# A nanobody against Tegunavirus Modifier of suppressor tRNAs

The target is Modifier of suppressor tRNAs from Tegunavirus, possibly a single domain of it: MFNREDIVSVVLTQDEFEDILYNPSLTIVQKENTLPGFHLTSLYVYDSPESKKVSYSVYREITVDGAHYYKVR

The starting nanobody, numbered sequentially along the chain: QVQLVETGGGLVQAGGSLRLSCVASGGISGIRNTGWFRQAPGKERDFVAGIRFRGNKLYYQDSVKGRFTISRDNAKNTVYLQMNSLKPEDTAVYYCKALVLLDEENPIYYDVWGRGTLVTVSS

Co-folded model of the target and the binder:
């Protein structure tokens, strides 16, 4: 029995992240979290306007070392 | 709070044209990813056309490409859908959607929908 089966983290480019962030066809909830030296943008992407289940999520982490982008299924 | 209002729906014969407008008003800071969806009776709400928030990319459902044109006027907070060469299959309630900032203290963006405007295409 796998509770976390299919959880996969994939590195994205900035352009790939922004193509999700700014895509008007996607159903998204976006959250921002800002702390000293750290800024996280979280996108929760749903299958459709009627879906209540997140299909996947994508993230932008900004730290002193730069920006990192990734997708989690 | 944020309100989206669609206008321009109506009855039109196949081959005809309509122009839909979606006007945003209220506390609309941070509106993004504006687009049109439609819902025919007994079907799910389907994406029709949208404008990428940044850049100039336009998105169209395959079935409307070449017939529908989306555009915007940022000064008026309005998005337009020009619908040409209408077919009976285009009959639906058309909804405007935008991604809107709803909590400034803990920033969260959610979809806000208009009430819809009925488009009926008769043969």
């Amino acid at each position: 029995m796998f509770n976390r089966e299919d959880i996969v983290s994939v590195v994205l480019t900035q352009d790939e992240f922004e193509d999700i962030l700014y895509n008007p066809s996607l159903t998204i909830v976006q959250k921002e979290n800002t702390l000293p030296g750290f800024h996280l943008t979280s996108l929760y992407v749903y299958d459709s306007p009627e879906s209540k289940k997140v299909s996947y999520s994508v993230y932008r982490e900004i730290t002193v070392d730069g920006a990192h982008y990734y997708k989690v299924r | 709070q944020v309100q989206l209002v669609e206008t321009g729906g109506g009855l039109v014969q196949a081959g005809g044209s309509l122009r839909l407008s979606c006007v945003a008003s209220g506390g609309i800071s941070g509106i993004r990813n504006t687009g049109w969806f439609r819902q025919a009776p007994g079907k799910e709400r389907d994406f029709v056309a949208g404008i990428r928030f940044r850049g100039n990319k336009l998105y169209y459902q395959d079935s409307v490409k070449g017939r529908f044109t989306i555009s915007r006027d940022n000064a008026k907070n309005t998005v337009y859908l020009q619908m040409n060469s209408l077919k009976p299959e285009d009959t639906a309630v058309y909804y405007c959607k935008a991604l809107v900032l709803l909590d400034e203290e803990n920033p969260i963006y959610y979809d806000v929908w208009g009430r819809g405007t009925l488009v009926t295409v008769s043969s």

All structures and outcomes here are computed, and none has been checked by experiment.

## The target's Q30 strand and Y22 patch

Binder Y109, in CDR3, rests against target Q30 and forms a backbone-to-backbone hydrogen bond with it. What does Y109N do?

Prediction: The modelled interaction gets much weaker. N109 keeps those contacts and adds a hydrogen bond to Q30, but binder R32 loses its own bond to Q30 and binder N33 leaves target N23. The new polar contact apparently cannot replace the ring.

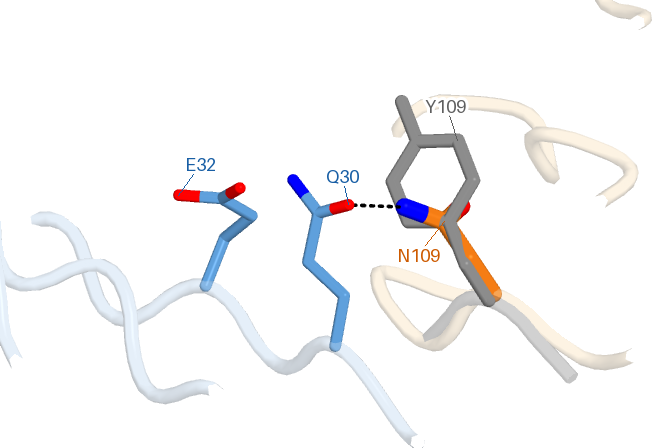
Y109N near target Q30 and E32, with the old side chain gray, the new one orange and target residues blue. The close-ups each come from a single predicted structure, whose polar contacts are dashed; the text follows the consensus of the predictions, so the two can differ.

Binder R52 forms a salt bridge with target D19 and lies against Y22, while binder I108 touches target K31. What if R52K and I108M are combined with Y109T, opposite target Q30?

Prediction: Computed binding drops sharply. No reliable pose emerges, so the loss cannot be traced to one substitution.

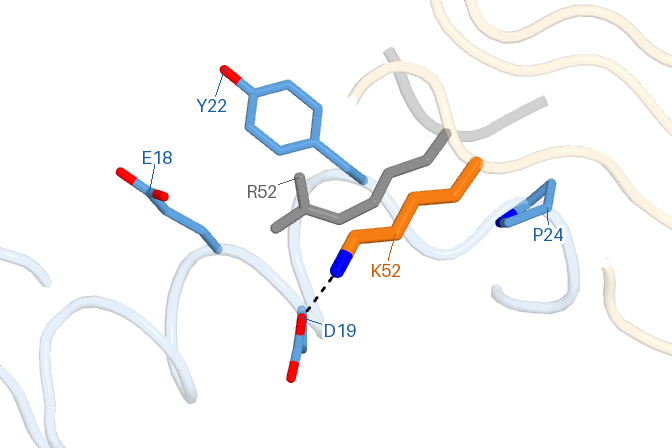
R52K near target E18, D19, Y22 and P24.

Binder N33 hydrogen-bonds to the backbone of target L21 and touches Y22, N23 and P24. Binder F53 meets target Y22, and binder Y110 meets target V29. How do N33L, F53W and Y110M fare together?

Prediction: The modelled interface deteriorates greatly, with no dependable placement. Leucine cannot make asparagine's side-chain hydrogen bonds, which may contribute.

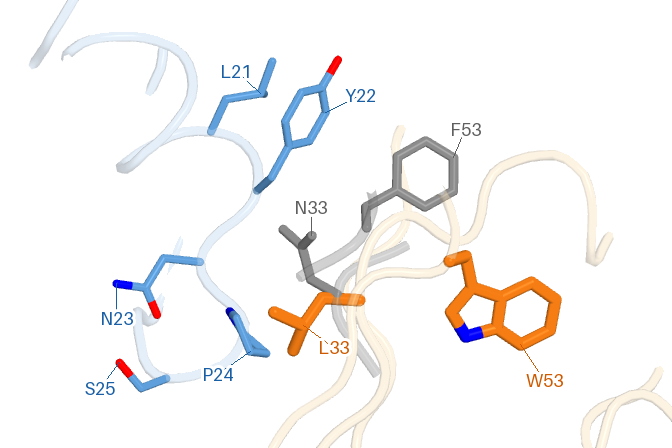
N33L and F53W, overlaid on the earlier pose, near target L21 to S25.

Would R52N, I108T and Y109H suit the binder positions facing target D19 and Y22, K31, and Q30, respectively?

Prediction: This variant is expected to hurt badly, and its pose is uncertain. It removes a charge and trims two large side chains, any of which could matter.

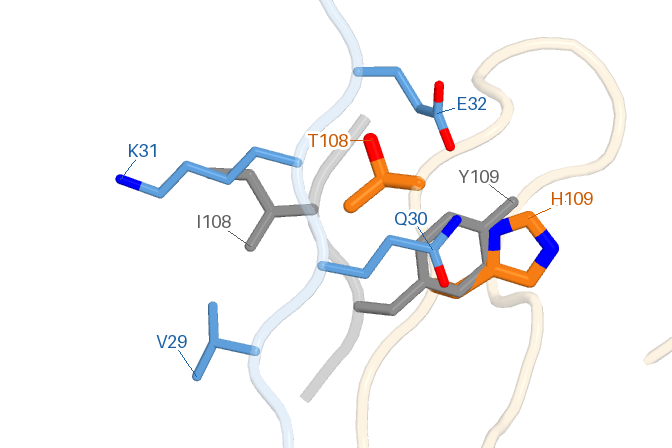
Y109H and I108T, overlaid on the earlier pose, near target V29 to E32.

Binder G50 grazes target P24, and binder Y59 covers N23 and P24. Binder P107 touches target E32 and pairs with its backbone. What follows from G50Q, Y59F and P107E?

Prediction: Predicted binding is far weaker, without a trustworthy pose. Crowding at position 50 or repulsion from target E32 are possible causes.

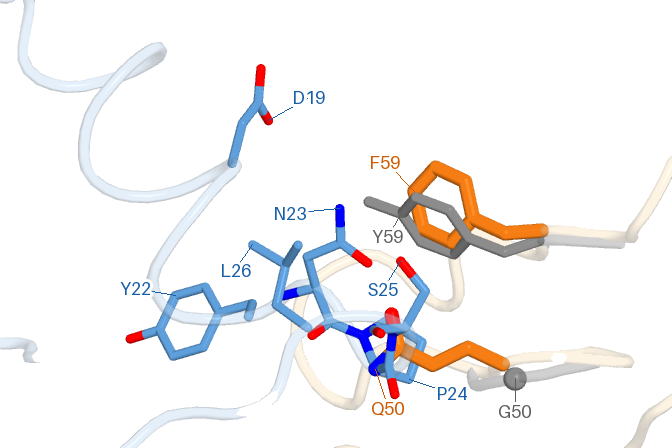
Y59F and G50Q, overlaid on the earlier pose, near target D19 and Y22 to L26.

Can a hydrophobic side chain stand in for the binder's tyrosine against target Q30, as in Y109L?

Prediction: Computed binding goes down steeply. L109 retains the backbone bond and side-chain contact, yet binder R32 again loses its bond to Q30. Since asparagine has the same effect, the ring may help position R32. The start remains the working design.

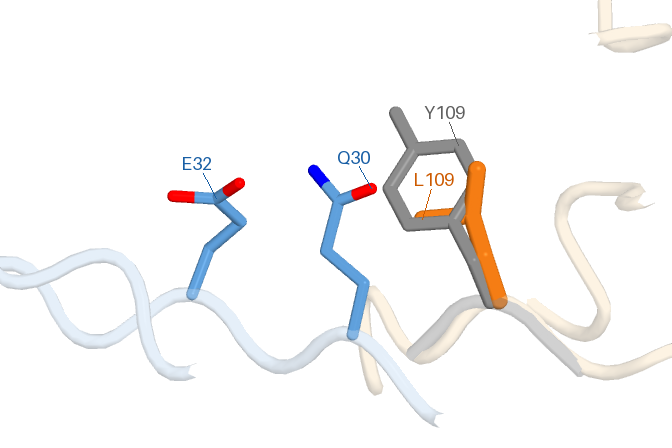
Y109L near target Q30 and E32.

## CDR1, CDR2 and their surroundings

Binder F53 and R54 both lean on target Y22, and binder P107 sits against target E32. What happens with F53Y, R54D and P107G?

Prediction: The modelled interface improves, and this variant becomes the working design. Y53 stays on target Y22, D54 makes no lasting contact, and G107 keeps only the backbone bond to E32. Binder R32 gains contact with target L21 and Y22, including a hydrogen bond to the L21 backbone. That may outweigh binder R52 losing its D19 salt bridge and binder N33 leaving N23, though no single substitution can be credited.

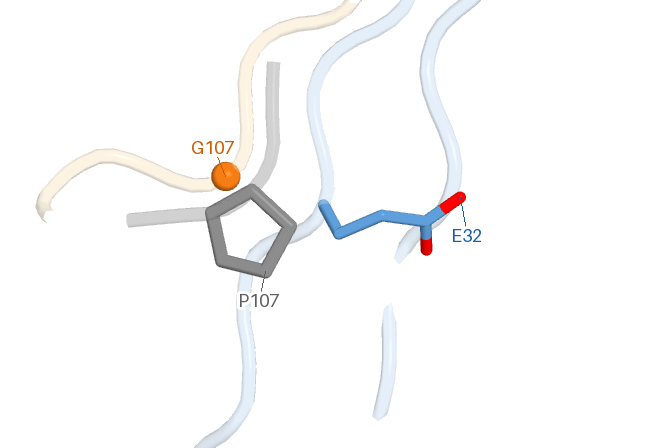
P107G beside target E32.

Binder T34 only brushes target P24. Does T34I make a difference?

Prediction: Predicted binding is stronger, and I34 joins the working design. It still only brushes P24, so the contacts do not explain the gain. Isoleucine might steady the nanobody beneath CDR1.

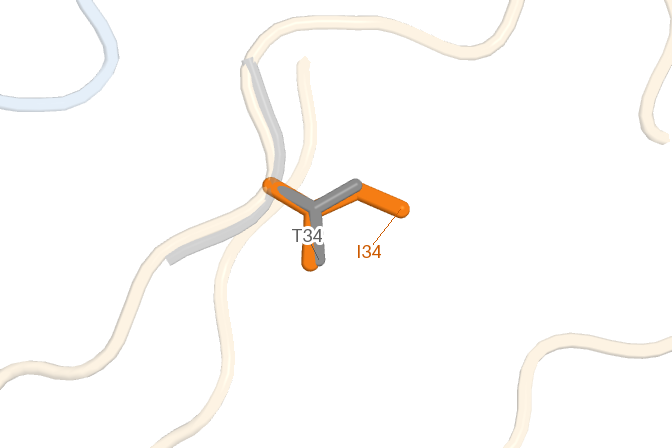
T34I, with no target residue close enough to draw.

With binder I34 near target P24, and binder R52 and Y53 against target Y22, what comes of I34R, R52Y and Y53T?

Prediction: The modelled interaction weakens severely, leaving no credible pose. A charge at position 34 or the missing ring at 53 could be responsible.

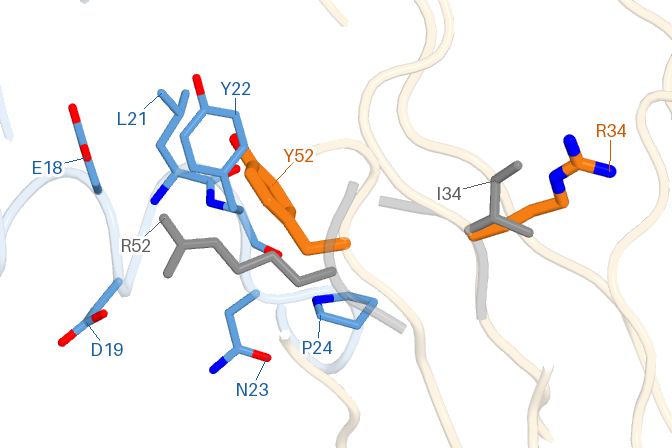
R52Y and I34R, overlaid on the earlier pose, near target E18, D19 and L21 to P24.

## CDR3 and the central interface

Binder Y110 lies against target V29. What does removing its hydroxyl with Y110F do?

Prediction: Computed binding is about unchanged, and the working design keeps Y110. F110 also meets V29, suggesting that the ring suffices for this nonpolar contact.

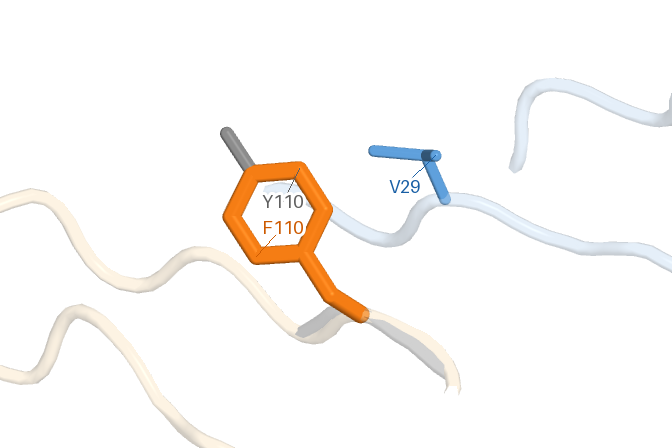
Y110F beside target V29.

Binder K97 hydrogen-bonds to the backbone of target P24 and L26. How does K97V fare?

Prediction: The substitution is expected to hurt greatly, and no firm pose is found. Lysine's long side chain can donate hydrogen bonds to backbone carbonyls, whereas valine probably leaves them without a partner.

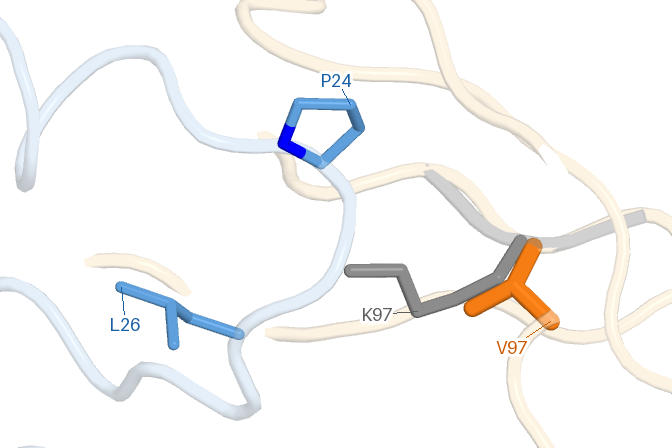
K97V, overlaid on the earlier pose, near target P24 and L26.

Binder G50 skims target P24, binder Y110 meets V29, and binder D111 lightly touches T27 and I28. What about G50K, Y110E and D111N?

Prediction: Predicted binding is weaker. In a different pose, K50 forms a salt bridge with target D19 and touches Y22, N111 bonds to the target's L21 backbone, and E110 has no persistent contact. The new polar bonds apparently do not make up for the original fit.

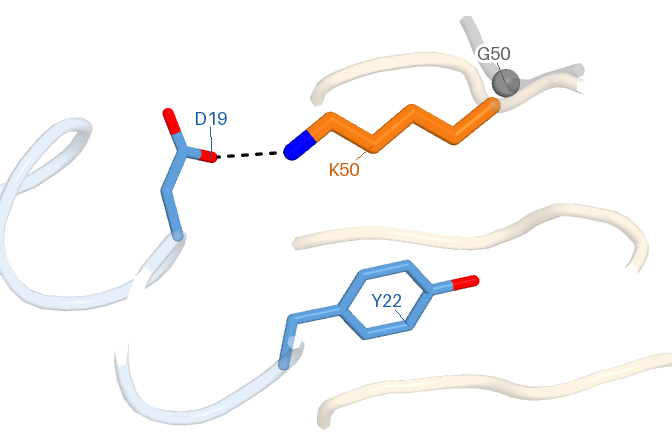
G50K near target D19 and Y22, with the old binder overlaid on the new pose.

Binder R32 links target L21, Y22 and Q30, binder Y59 covers N23 and P24, and binder G107 pairs with E32. What is the effect of R32W, Y59K and G107F?

Prediction: The modelled interface deteriorates sharply, with no settled placement. Losing arginine's reach between the target's helix and strand is one plausible cause.

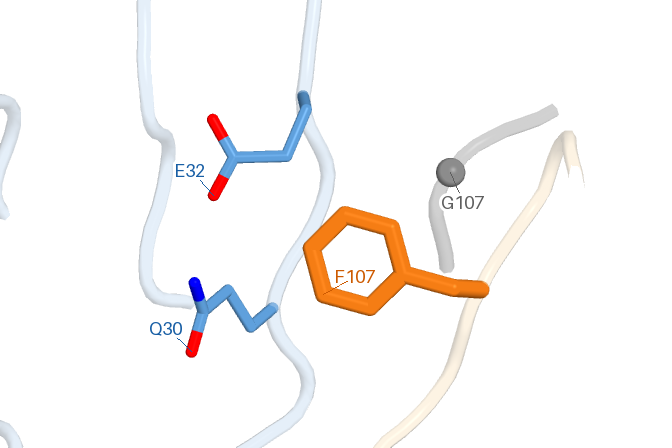
G107F near target Q30 and E32.

Binder G50, L99 and D111 make only glancing contacts, with target P24, with I28 and Q30, and with T27 and I28, respectively. Is there room for G50D, L99F and D111A?

Prediction: Computed binding falls a long way, and the pose is unresolved. Lightly touching residues may still shape the binder or leave little spare space.

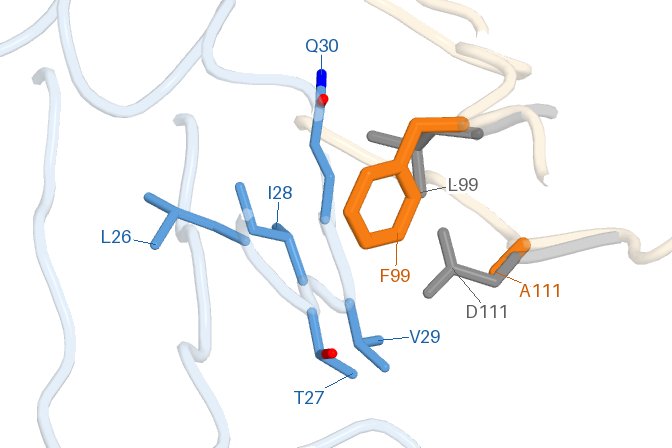
L99F and D111A, overlaid on the earlier pose, near target L26 to Q30.

Binder I51 sits at the fringe of target P24, binder K97 bonds to the P24 and L26 backbone, and binder G107 pairs with E32. What do I51V, K97S and G107R bring?

Prediction: The modelled interaction gets much weaker, with no convincing pose. Serine probably lacks the reach needed at 97, consistent with K97V, although the other substitutions may contribute.

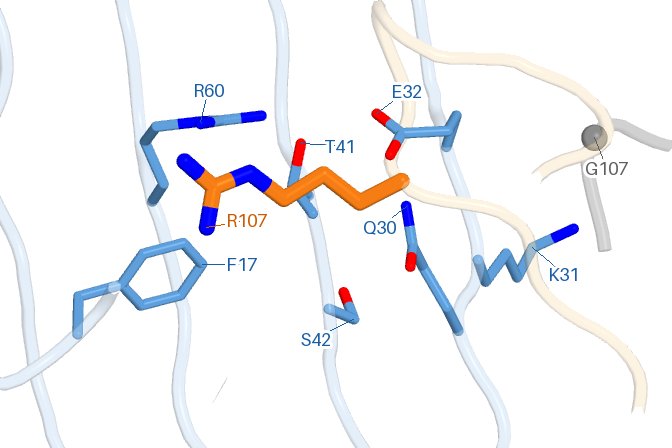
G107R, overlaid on the earlier pose, near target residues including Q30, K31, E32 and R60.

## Ring contacts and strand pairing

Binder Y53 rests on target Y22. What does a larger ring do in Y53W?

Prediction: Predicted binding is far weaker. W53 has no stable target contact, and the pose shifts. Binder R52 reaches target D15 and E18, binder N33 moves its hydrogen bond from the L21 backbone to that of Y22, and binder F37 leaves S25. Tryptophan may be too bulky where phenylalanine and tyrosine fit.

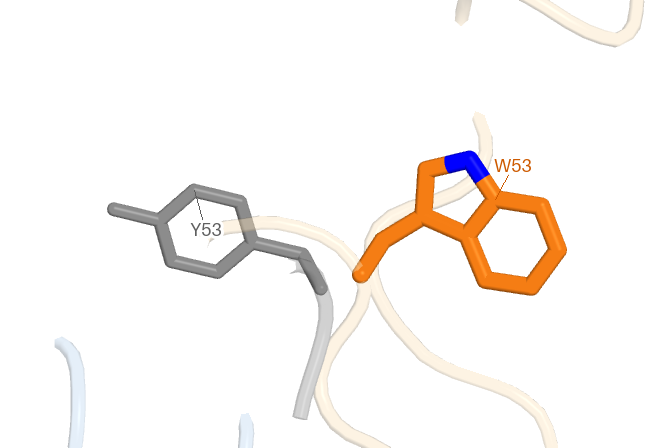
Y53W, with the old binder overlaid on the new pose and no target residue close enough to draw.

Binder R52 touches target Y22, binder Y59 covers N23 and P24, and binder N106 has a backbone hydrogen bond with K31. How do R52K, Y59F and N106H compare?

Prediction: Together they are expected to hurt substantially. K52 keeps Y22, but F59 retains only P24, and H106 merely grazes K31 and E32. These small losses may add up.

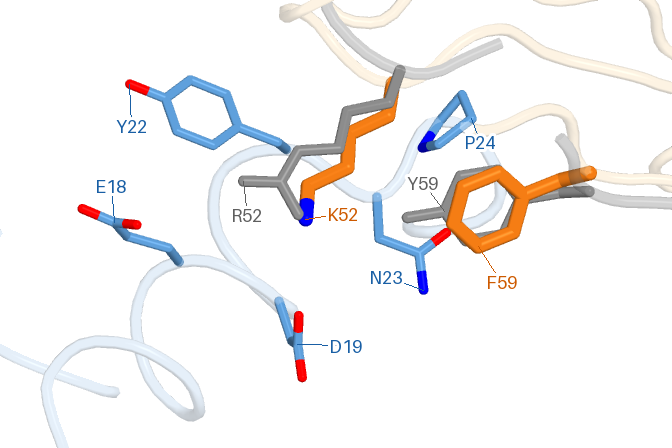
Y59F and R52K near target E18, D19 and Y22 to P24.

Binder Y109 meets target Q30 through both ring and backbone. What happens when Y109G removes the side chain?

Prediction: Computed binding plunges. G109 loses the backbone bond and scarcely reaches Q30, while binder I108 and Y110 leave target K31 and V29. Glycine's flexibility probably loosens this whole stretch.

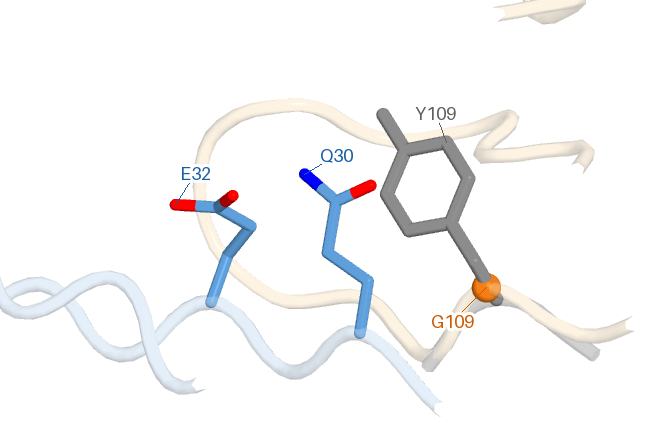
Y109G near target Q30 and E32.

Binder I108 lies against target K31, while binder I51 skims P24 and binder D111 skims T27 and I28. What results from I51M, I108S and D111Q?

Prediction: The modelled interface deteriorates greatly. M51 stays marginal, and S108 and Q111 hold no steady contacts. The pose shifts much as with Y53W, and binder F37 leaves target S25 and P49. Losing isoleucine's support along the strand may contribute.

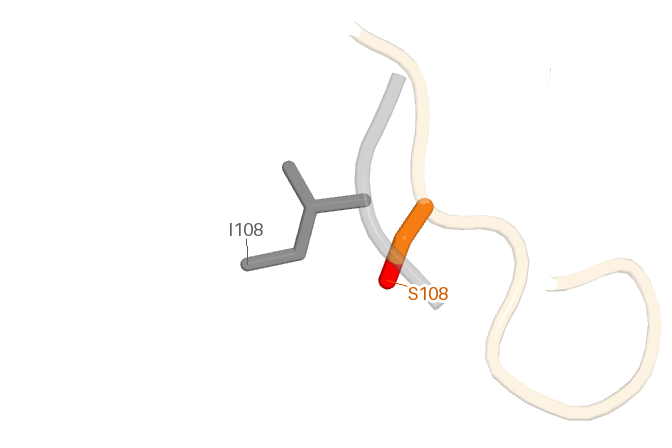
I108S, with the old binder overlaid on the new pose and no target residue close enough to draw.

## What the target wants

The best design carries T34I, F53Y, R54D and P107G. Its interface is modelled with confidence, and its predicted binding is far stronger than the start's.

Its sequence: QVQLVETGGGLVQAGGSLRLSCVASGGISGIRNIGWFRQAPGKERDFVAGIRYDGNKLYYQDSVKGRFTISRDNAKNTVYLQMNSLKPEDTAVYYCKALVLLDEENGIYYDVWGRGTLVTVSS

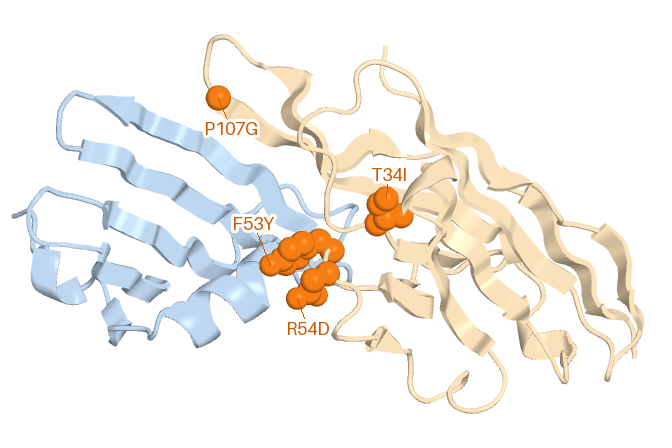
The final complex, with the target pale blue, the binder pale orange and side chains that differ from the start as orange spheres.

The predictions favor a CDR3 whose backbone pairs with target Q30 and E32, with tyrosine at binder 109, either tyrosine or phenylalanine at 110 against V29, and I108 along K31. They also favor a long hydrogen-bond donor, K97, facing the target's P24 and L26 backbone, and isoleucine over threonine at binder 34.

Around target L21 to P24, the favored design uses R32 and N33 for hydrogen bonds and R52, Y53 and Y59 for close packing, though most of these are varied only in combinations. Its framework residues F37, F47 and W113 cover target P24, S25 and P49.

The predictions argue against shrinking binder 109, shortening 97 or placing tryptophan at 53. Every variant that replaces binder G50 also does worse, though always alongside other substitutions. Above all, they favor keeping the pose that engages both the target's Y22 patch and its Q30 strand, since variants that gain a salt bridge by moving away from it all have weaker predicted binding.